Side-chain choices in a minibinder for a dirigent-like protein

The target is a dirigent-like protein from Halobacteria, or possibly one domain of it. Its binding site combines strands, loops and a short helix.

Target sequence: MSTRVPDEGSEPRGDAVDHADGVSRRVALGLFGLGALGIAASSSAHAAPDERCFSVTDGRIEGRILPSGIETEGTLTGAGPFNGSTALSIAQLAPSAGLTGSPVPPTTLSYTGTFEITTKRGTLTLEDVGIFDADLTTDGEFTSRGRVVGGTGRWEDARGVLFFYGDAAADQTFTARVNGTVCVPK

Starting binder sequence: MSLSPMSTNKPFSKEERRAWTKEFVELHRKANPDASEERLKKLEKFLETMLKALNEKAKKKQQ

Predicted complex (target, then binder):
């Protein structure tokens, strides 16, 4: 007697992972931040035919806030081709304009600066915009978005965005997580 | 009571730096009524350190 009919139709082929490109699934997770249709058309999520894209999910920076307070140095790991050394240089500080819009002051500072990643294959330069708890030197959290504005070597003519978030400790050390995609022309 | 951004694009005086820091610390105190004086002093010192470094960079860019 034949065995029970295999239910091939019930096994979703959409769950076939023989070409599971983790990039496509993780890029889809980033889509909620760009709006429904714009997300599907996001160039950073879908490499053009003449581009090569590099993604990082949950990369890690460990570093220090330097004595100037406006500079950091760190090491990026778990980020594949982005692995290397990091440097932030803050160019502008302001109190975060509160959504409160009142004389009740923000407890965070906003900044702009230059964030540089030095890898074995060249340097990536980002225009970084972020916020951090004003009390960062005791304990505090931060987040930012770095937009690629330049690169050398592998990163020449690169474009893309990296997102950072993390915290600092009283000893002026910090850790951060890194997520995003950077593409270069082939 | 409005704090302007401080940046490397335009140097500022010691008086401007001190006024900015003092105003921020007072606003922070109001937002954090349980903050200790020790924590507020650390915040003040941190702000002053950052602003001095920004101003030094601004002066170099103007030269």
């Amino acid at each position: 007697m034949s065995t029970r009919v295999p239910d091939e139709g019930s096994e979703p082929r959409g769950d076939a992972v023989d070409h599971a490109d983790g990039v496509s699934r993780r890029v889809a997770l980033g889509l909620f931040g760009l709006g429904a249709l714009g997300i599907a058309a996001s160039s950073s999520a879908h490499a053009a035919p003449d581009e090569r894209c590099f993604s990082v999910t949950d990369g890690r920076i460990e570093g220090r806030i330097l004595p100037s307070g406006i500079e950091t140095e760190g090491t990026l790991t778990g980020a594949g081709p982005f692995n290397g050394s990091t440097a932030l240089s803050i160019a502008q500080l302001a109190p975060s304009a509160g959504l409160t819009g009142s004389p009740v002051p923000p407890t965070t500072l906003s900044y702009t600066g230059t964030f540089e990643i030095t890898t074995k294959r060249g340097t990536l330069t980002l225009e970084d915009v972020g916020i951090f708890d004003a009390d960062l030197t005791t304990d505090g959290e931060f987040t930012s978005r770095g937009r690629v504005v330049g690169g050398t070597g592998r990163w020449e003519d690169a474009r893309g965005v990296l997102f950072f978030y993390g915290d600092a400790a009283a000893d002026q050390t910090f850790t951060a997580r890194v997520n995003g995609t950077v593409c270069v022309p082939k | 009571m409005s704090l302007s951004p401080m940046s490397t694009n335009k140097p500022f005086s010691k008086e401007e730096r001190r006024a900015w820091t003092k105003e921020f610390v007072e606003l922070h105190r109001k937002a954090n009524p349980d903050a200790s004086e020790e924590r507020l002093k650390k915040l003040e010192k941190f702000l002053e350190t950052m602003l001095k470094a920004l101003n030094e960079k601004a002066k170099k860019k103007q030269q």

The binder's 63 residues include an N-terminal loop and two helices. Any residue numbered above 63 below belongs to the target, whose site centers on the Ser89–Pro95 strand and the Pro67–Glu71, Pro106–Leu109 and Phe132–Thr138 segments. All structures and effects on binding are computed, and none is measured. Each step makes substitutions in the parent, the best design so far.

In the starting binder, loop residue Met6 forms a backbone hydrogen bond with target Leu93, and Asn32 grazes Thr107. Does Met6His/Asn32Gln make the binder less effective? Yes, it is predicted to be less effective. His6 keeps the hydrogen bond and the longer Gln32 settles against Thr107, so the contacts do not explain the decline.

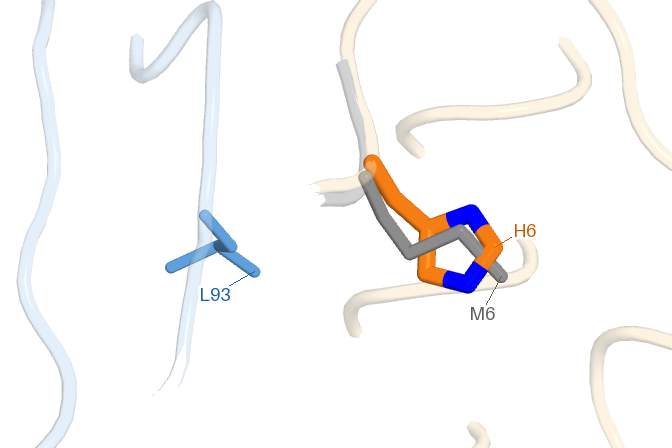
Met6His beside target Leu93, with the old side chain gray, the new one orange and target residues blue. Here and below, any dashes link polar atoms that lie close in one sampled model; only those that persist from model to model count as bonds in the text.

In the first helix, Leu27 brushes target Pro105, and His28 lightly touches Thr107 and Ala134. Would Leu27Val/His28Phe bind more weakly than the parent, or more strongly? Probably neither, as the predictions are roughly equal. Val27 rests against Pro105 and Phe28 against Thr107 and Asp135, but these firmer contacts bring no net gain, and the parent stays.

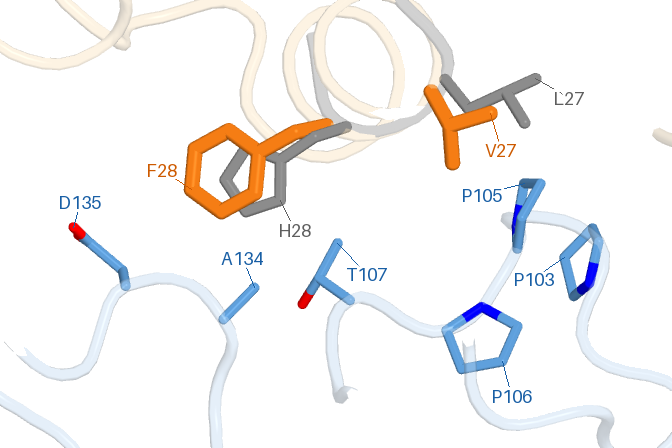
His28Phe and Leu27Val near target Pro105, Thr107, Ala134 and Asp135.

Thr8 lies against target Ala91 and hydrogen-bonds to it backbone to backbone, while Phe46, in the second helix, leans on Thr137. How does Thr8Phe/Phe46Trp compare with the parent? It is predicted to do far worse. Phe8 keeps the old contacts, and Trp46 additionally reaches Ile65 and Gly69. Further along, Met50 loses Phe132, Leu54 loses Ile90, and Lys57 trades its Glu71 salt bridge for a hydrogen bond to the Ile90 backbone. The added bulk may shift the helix.

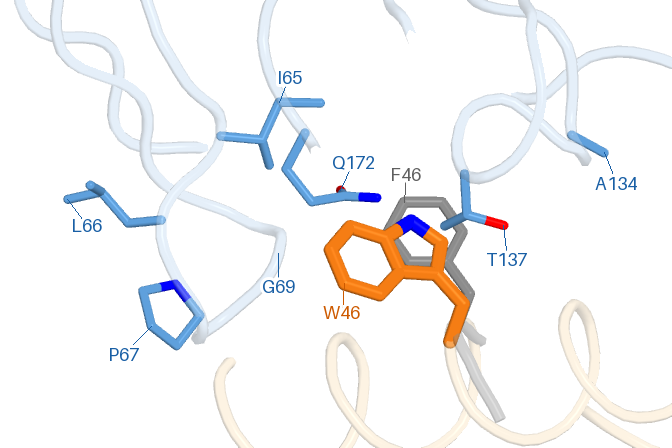
Phe46Trp with target Ile65, Gly69 and Thr137.

Lys30 has no lasting target contact, whereas Ala53 sits against Ser68 and Ile70. Does Lys30Glu/Ala53Val impair the binder? Yes, the model expects weaker binding. Glu30 likewise makes no lasting contact, and Val53 keeps alanine's neighbors, but Lys57 loses its hydrogen bond to Ser89. Branched valine may fit this helical position poorly, although the charge reversal could also contribute.

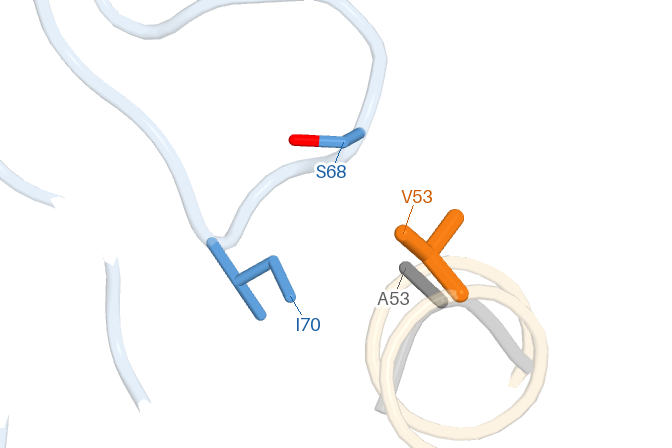
Ala53Val beside target Ser68 and Ile70.

Loop residue Pro5 touches target Gln92 and Ala94, and His28 only skims Thr107 and Ala134. Would Pro5Val/His28Trp bind more weakly or more strongly? More strongly, by prediction, and it becomes the parent. Val5 keeps proline's partners, while Trp28 lies against Thr107 and Asp135. Phe46 gains Leu136, though Ser7 loosens from Gln92. The broad indole may cover this patch better, but Phe28 reached the same residues without a net gain, and Val5 may be responsible instead.

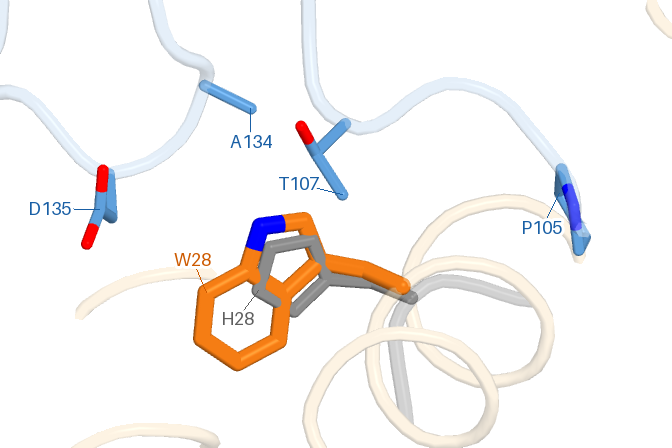
His28Trp near target Pro105, Thr107, Ala134 and Asp135.

In the second helix, Leu43 covers target Ala134, and Leu51 grazes Leu93. How does Leu43Asp/Leu51Phe fare against the new parent? Its predicted binding is much weaker. Asp43 hydrogen-bonds to Thr137 but sits close to the negatively charged Asp135. Phe51 meets Leu93 and other contacts appear, while Met50 loses Phe132. Replacing a hydrophobic contact with charge repulsion probably outweighs the gains.

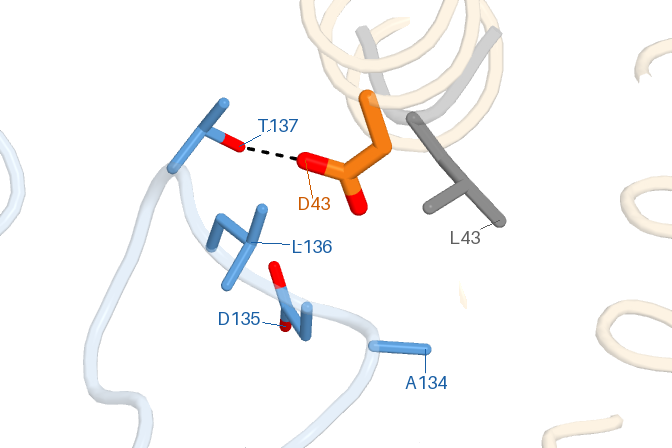
Leu43Asp among target Ala134, Asp135, Leu136 and Thr137.

In the loop, Leu3 rests on target Pro95, and Thr8 pairs with Ala91. Does Leu3Tyr/Thr8Met make the binder less effective? No, it is modelled as about equally effective, and the parent stays. Both new residues keep the old contacts, while Trp20 gains Leu109 and Leu54 loses Ile90. The hydrogen bond at position 8 uses the backbone, which may explain why a different side chain is tolerated.

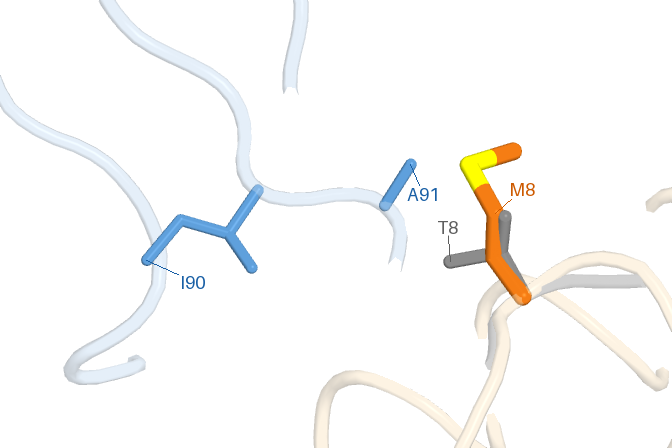
Thr8Met beside target Ile90 and Ala91.

Ala53 nestles against target Ser68 and Ile70. One turn on, Lys57 touches Ile70, forms a salt bridge with Glu71 and hydrogen-bonds to Ser89. Would Ala53Arg/Lys57Ala bind more weakly or more strongly? Much more weakly, the model suggests. Arg53 keeps alanine's neighbors and takes over the salt bridge, but Ala57 has no stable contact. Relocating the charge apparently cannot replace all that lysine does, and arginine may also crowd position 53.

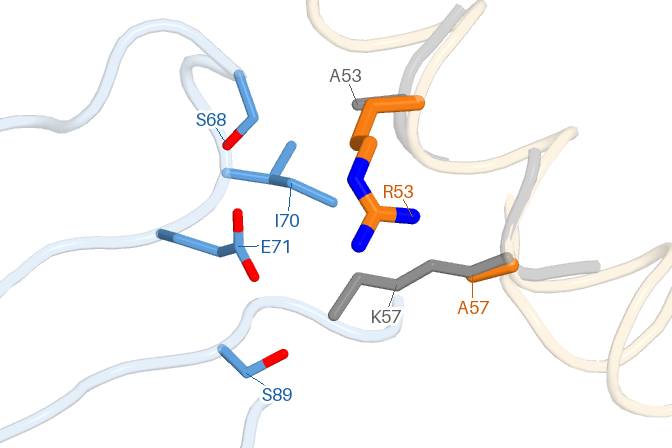
Ala53Arg and Lys57Ala with target Ser68, Ile70, Glu71 and Ser89.

Met6 and Thr8 hold the loop to target Leu93 and Ala91 through backbone hydrogen bonds. How does Met6Phe/Thr8Ala compare with the parent? It is predicted to underperform. Both bonds survive, and Leu54 loses Ile90, but that also happened with Leu3Tyr/Thr8Met at no net cost. The contacts leave the cause unclear.

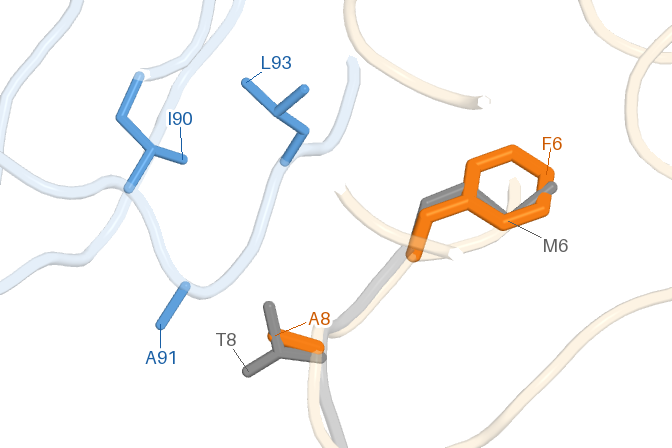
Met6Phe and Thr8Ala along target Ile90, Ala91 and Leu93.

Phe24, in the first helix, spans target Pro95, Leu109 and Ala134, while Ala53 adjoins Ser68 and Ile70. Does Phe24His/Ala53Pro make the binder less effective? Yes, far less in the prediction. His24 loses Ala134. Pro53 keeps its neighbors, but Phe46, Thr49 and Leu54 lose Thr137, Ser68 and Leu93 respectively, even as Trp20 gains Leu93 and Leu109. Proline probably distorts the second helix, and polar histidine may suit the hydrophobic patch poorly.

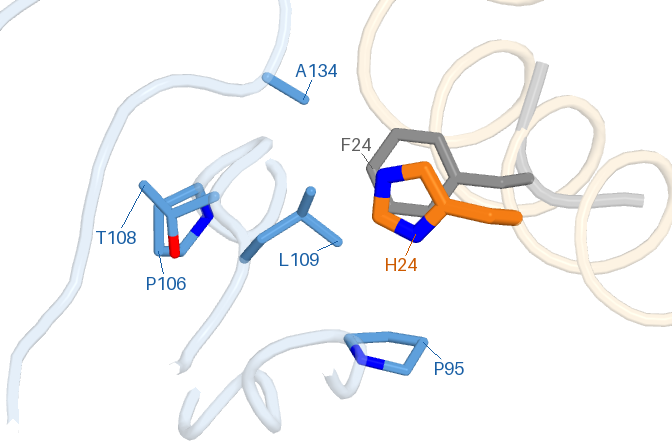
Phe24His near target Pro95, Leu109 and Ala134.

Phe46 lies against target Leu136 and Thr137, and Met50 reaches Gly69, Ile70, Leu93 and Phe132. Would Phe46Leu/Met50Val bind more weakly or more strongly? Far more weakly, by prediction. Leu46 only skims the target, Val50 falls short of Leu93 and Phe132, and Thr49 loses Ser68. Both replacements are hydrophobic, so the likely problem is their smaller size and shorter reach.

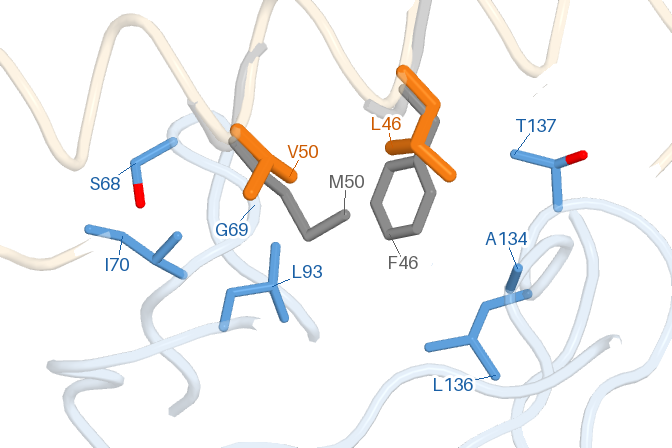
Met50Val and Phe46Leu with target Gly69, Ile70, Leu93, Leu136 and Thr137.

In this parent, Leu27 contacts target Pro105, and Leu47 brushes Leu109. How does Leu27Phe/Leu47Ala affect the binder? Predicted binding falls far below the parent's. Phe27 stays on Pro105, Ala47 has no lasting contact, Trp20 gains Leu109 and Phe46 loses Leu136. These modest changes hardly explain the drop, which may instead reflect disturbed packing between the binder's own helices.

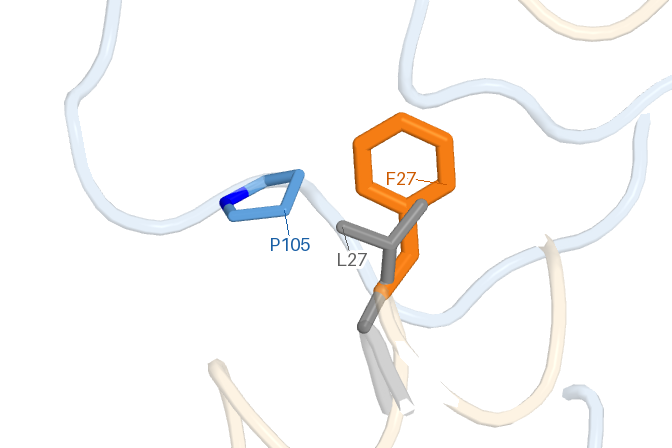
Leu27Phe beside target Pro105.

Arg39 forms a salt bridge with target Asp135, and further along the helix Ala53 meets Ser68 and Ile70. Does Arg39Met/Ala53Leu make the binder less effective? Yes, it is predicted to be much less effective, and the model cannot place it reliably on the target. Methionine cannot form the salt bridge, and leucine may be too large for alanine's space. Either could be responsible.

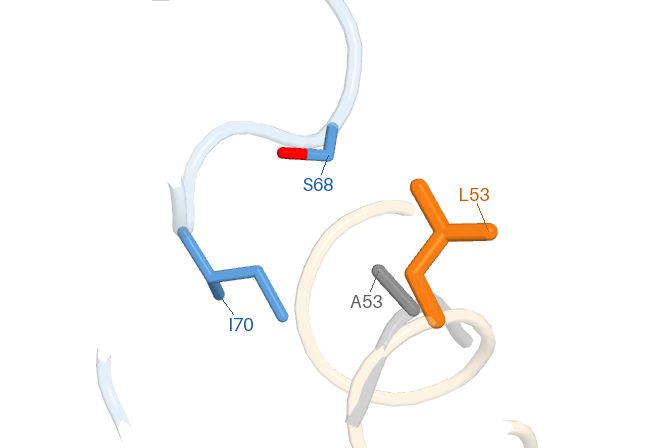
Ala53Leu with target Ser68 and Ile70.

Ser7 lightly touches target Ala91 and Gln92, and Lys42 grazes Thr137. Would Ser7Asn/Lys42Tyr bind more weakly or more strongly? More weakly, the model suggests. Asn7 settles against Gln92, Tyr42 merely brushes Thr138, and Phe46 loses Leu136. Tyrosine may disturb Phe46 one turn away, or the lost positive charge may matter near Asp135.

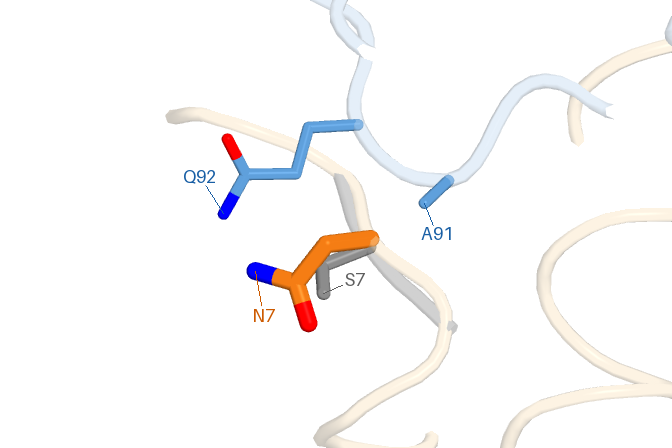
Ser7Asn beside target Ala91 and Gln92.

Leu47 has slight contact with target Leu109, whereas Leu54 sits among Ile70, Ile90, Ala91 and Leu93. How does Leu47Lys/Leu54Pro compare with the parent? It is predicted to do far worse, with no trustworthy bound arrangement. Proline lacks the amide hydrogen a helix needs and cannot match leucine's reach, while lysine brings a charge to a probably sheltered position. Both are plausible causes.

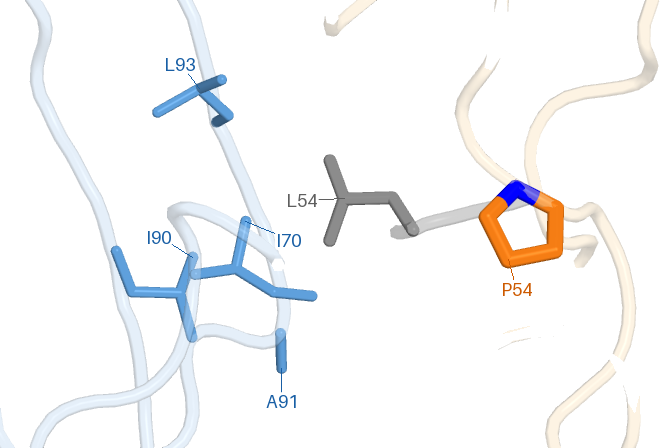
Leu54Pro laid onto the parent's pose, with target Ile70, Ile90, Ala91 and Leu93.

Met1 has no stable target contact, and Met6 makes its backbone hydrogen bond with Leu93. Does Met1Ser/Met6Lys make the binder less effective? No, it is predicted to be more effective, and it is kept. Ser1 stays free, Lys6 preserves the bond, and Ser7 regains firm contact with Gln92. Histidine and phenylalanine preserved that bond too, so it cannot explain the gain. Polar side chains may simply suit these loop positions, though neither substitution is tested alone.

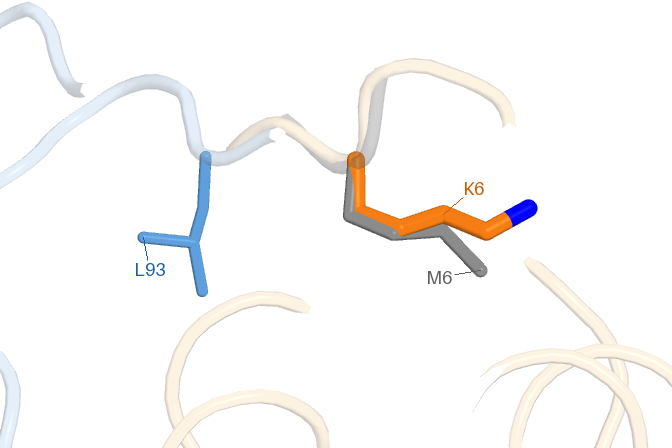
Met6Lys beside target Leu93.

The best design overall carries Met1Ser/Pro5Val/Met6Lys/His28Trp. It is predicted to bind better than the starting binder, with a confidently modelled interface.

Final binder sequence: SSLSVKSTNKPFSKEERRAWTKEFVELWRKANPDASEERLKKLEKFLETMLKALNEKAKKKQQ

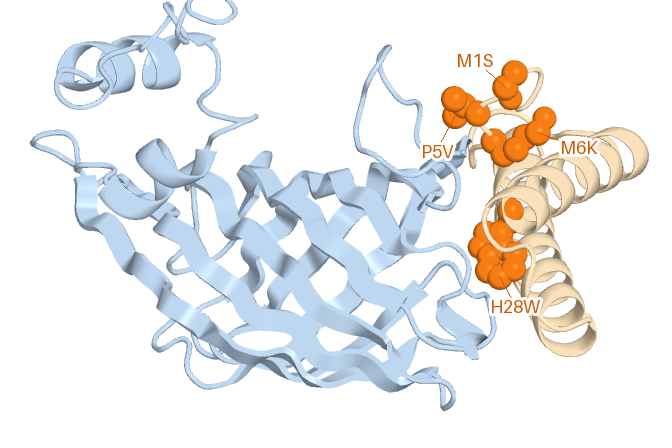
The final complex, with the target pale blue, the binder pale orange and side chains that differ from the start as orange spheres.

Because substitutions come in pairs, lessons about single positions remain inferences. The predictions favor a binder whose second helix offers Leu43 to target Ala134, Phe46 to Leu136 and Thr137, a long Met50 to Leu93 and Phe132, and Leu54 to the patch around Ile70 and Ile90. Small Ala53 fits beside Ser68, and positive charges flank these residues, with Arg39 at Asp135 and Lys57 at Glu71. In the first helix, they favor Phe24 over Pro95 and Leu109, and Trp28 against Thr107 and Asp135. The loop pairs with target Ala91 and Leu93 through its backbone at positions 8 and 6, and does best with Val5 and Lys6.

The predictions argue against proline in the second helix, negative charge beside Asp135, larger residues at position 53, shorter ones at 46 and 50, and replacing Leu47 or either salt-bridging residue. Extra bulk, as in Trp46, can add local contacts while the interface as a whole is predicted to weaken.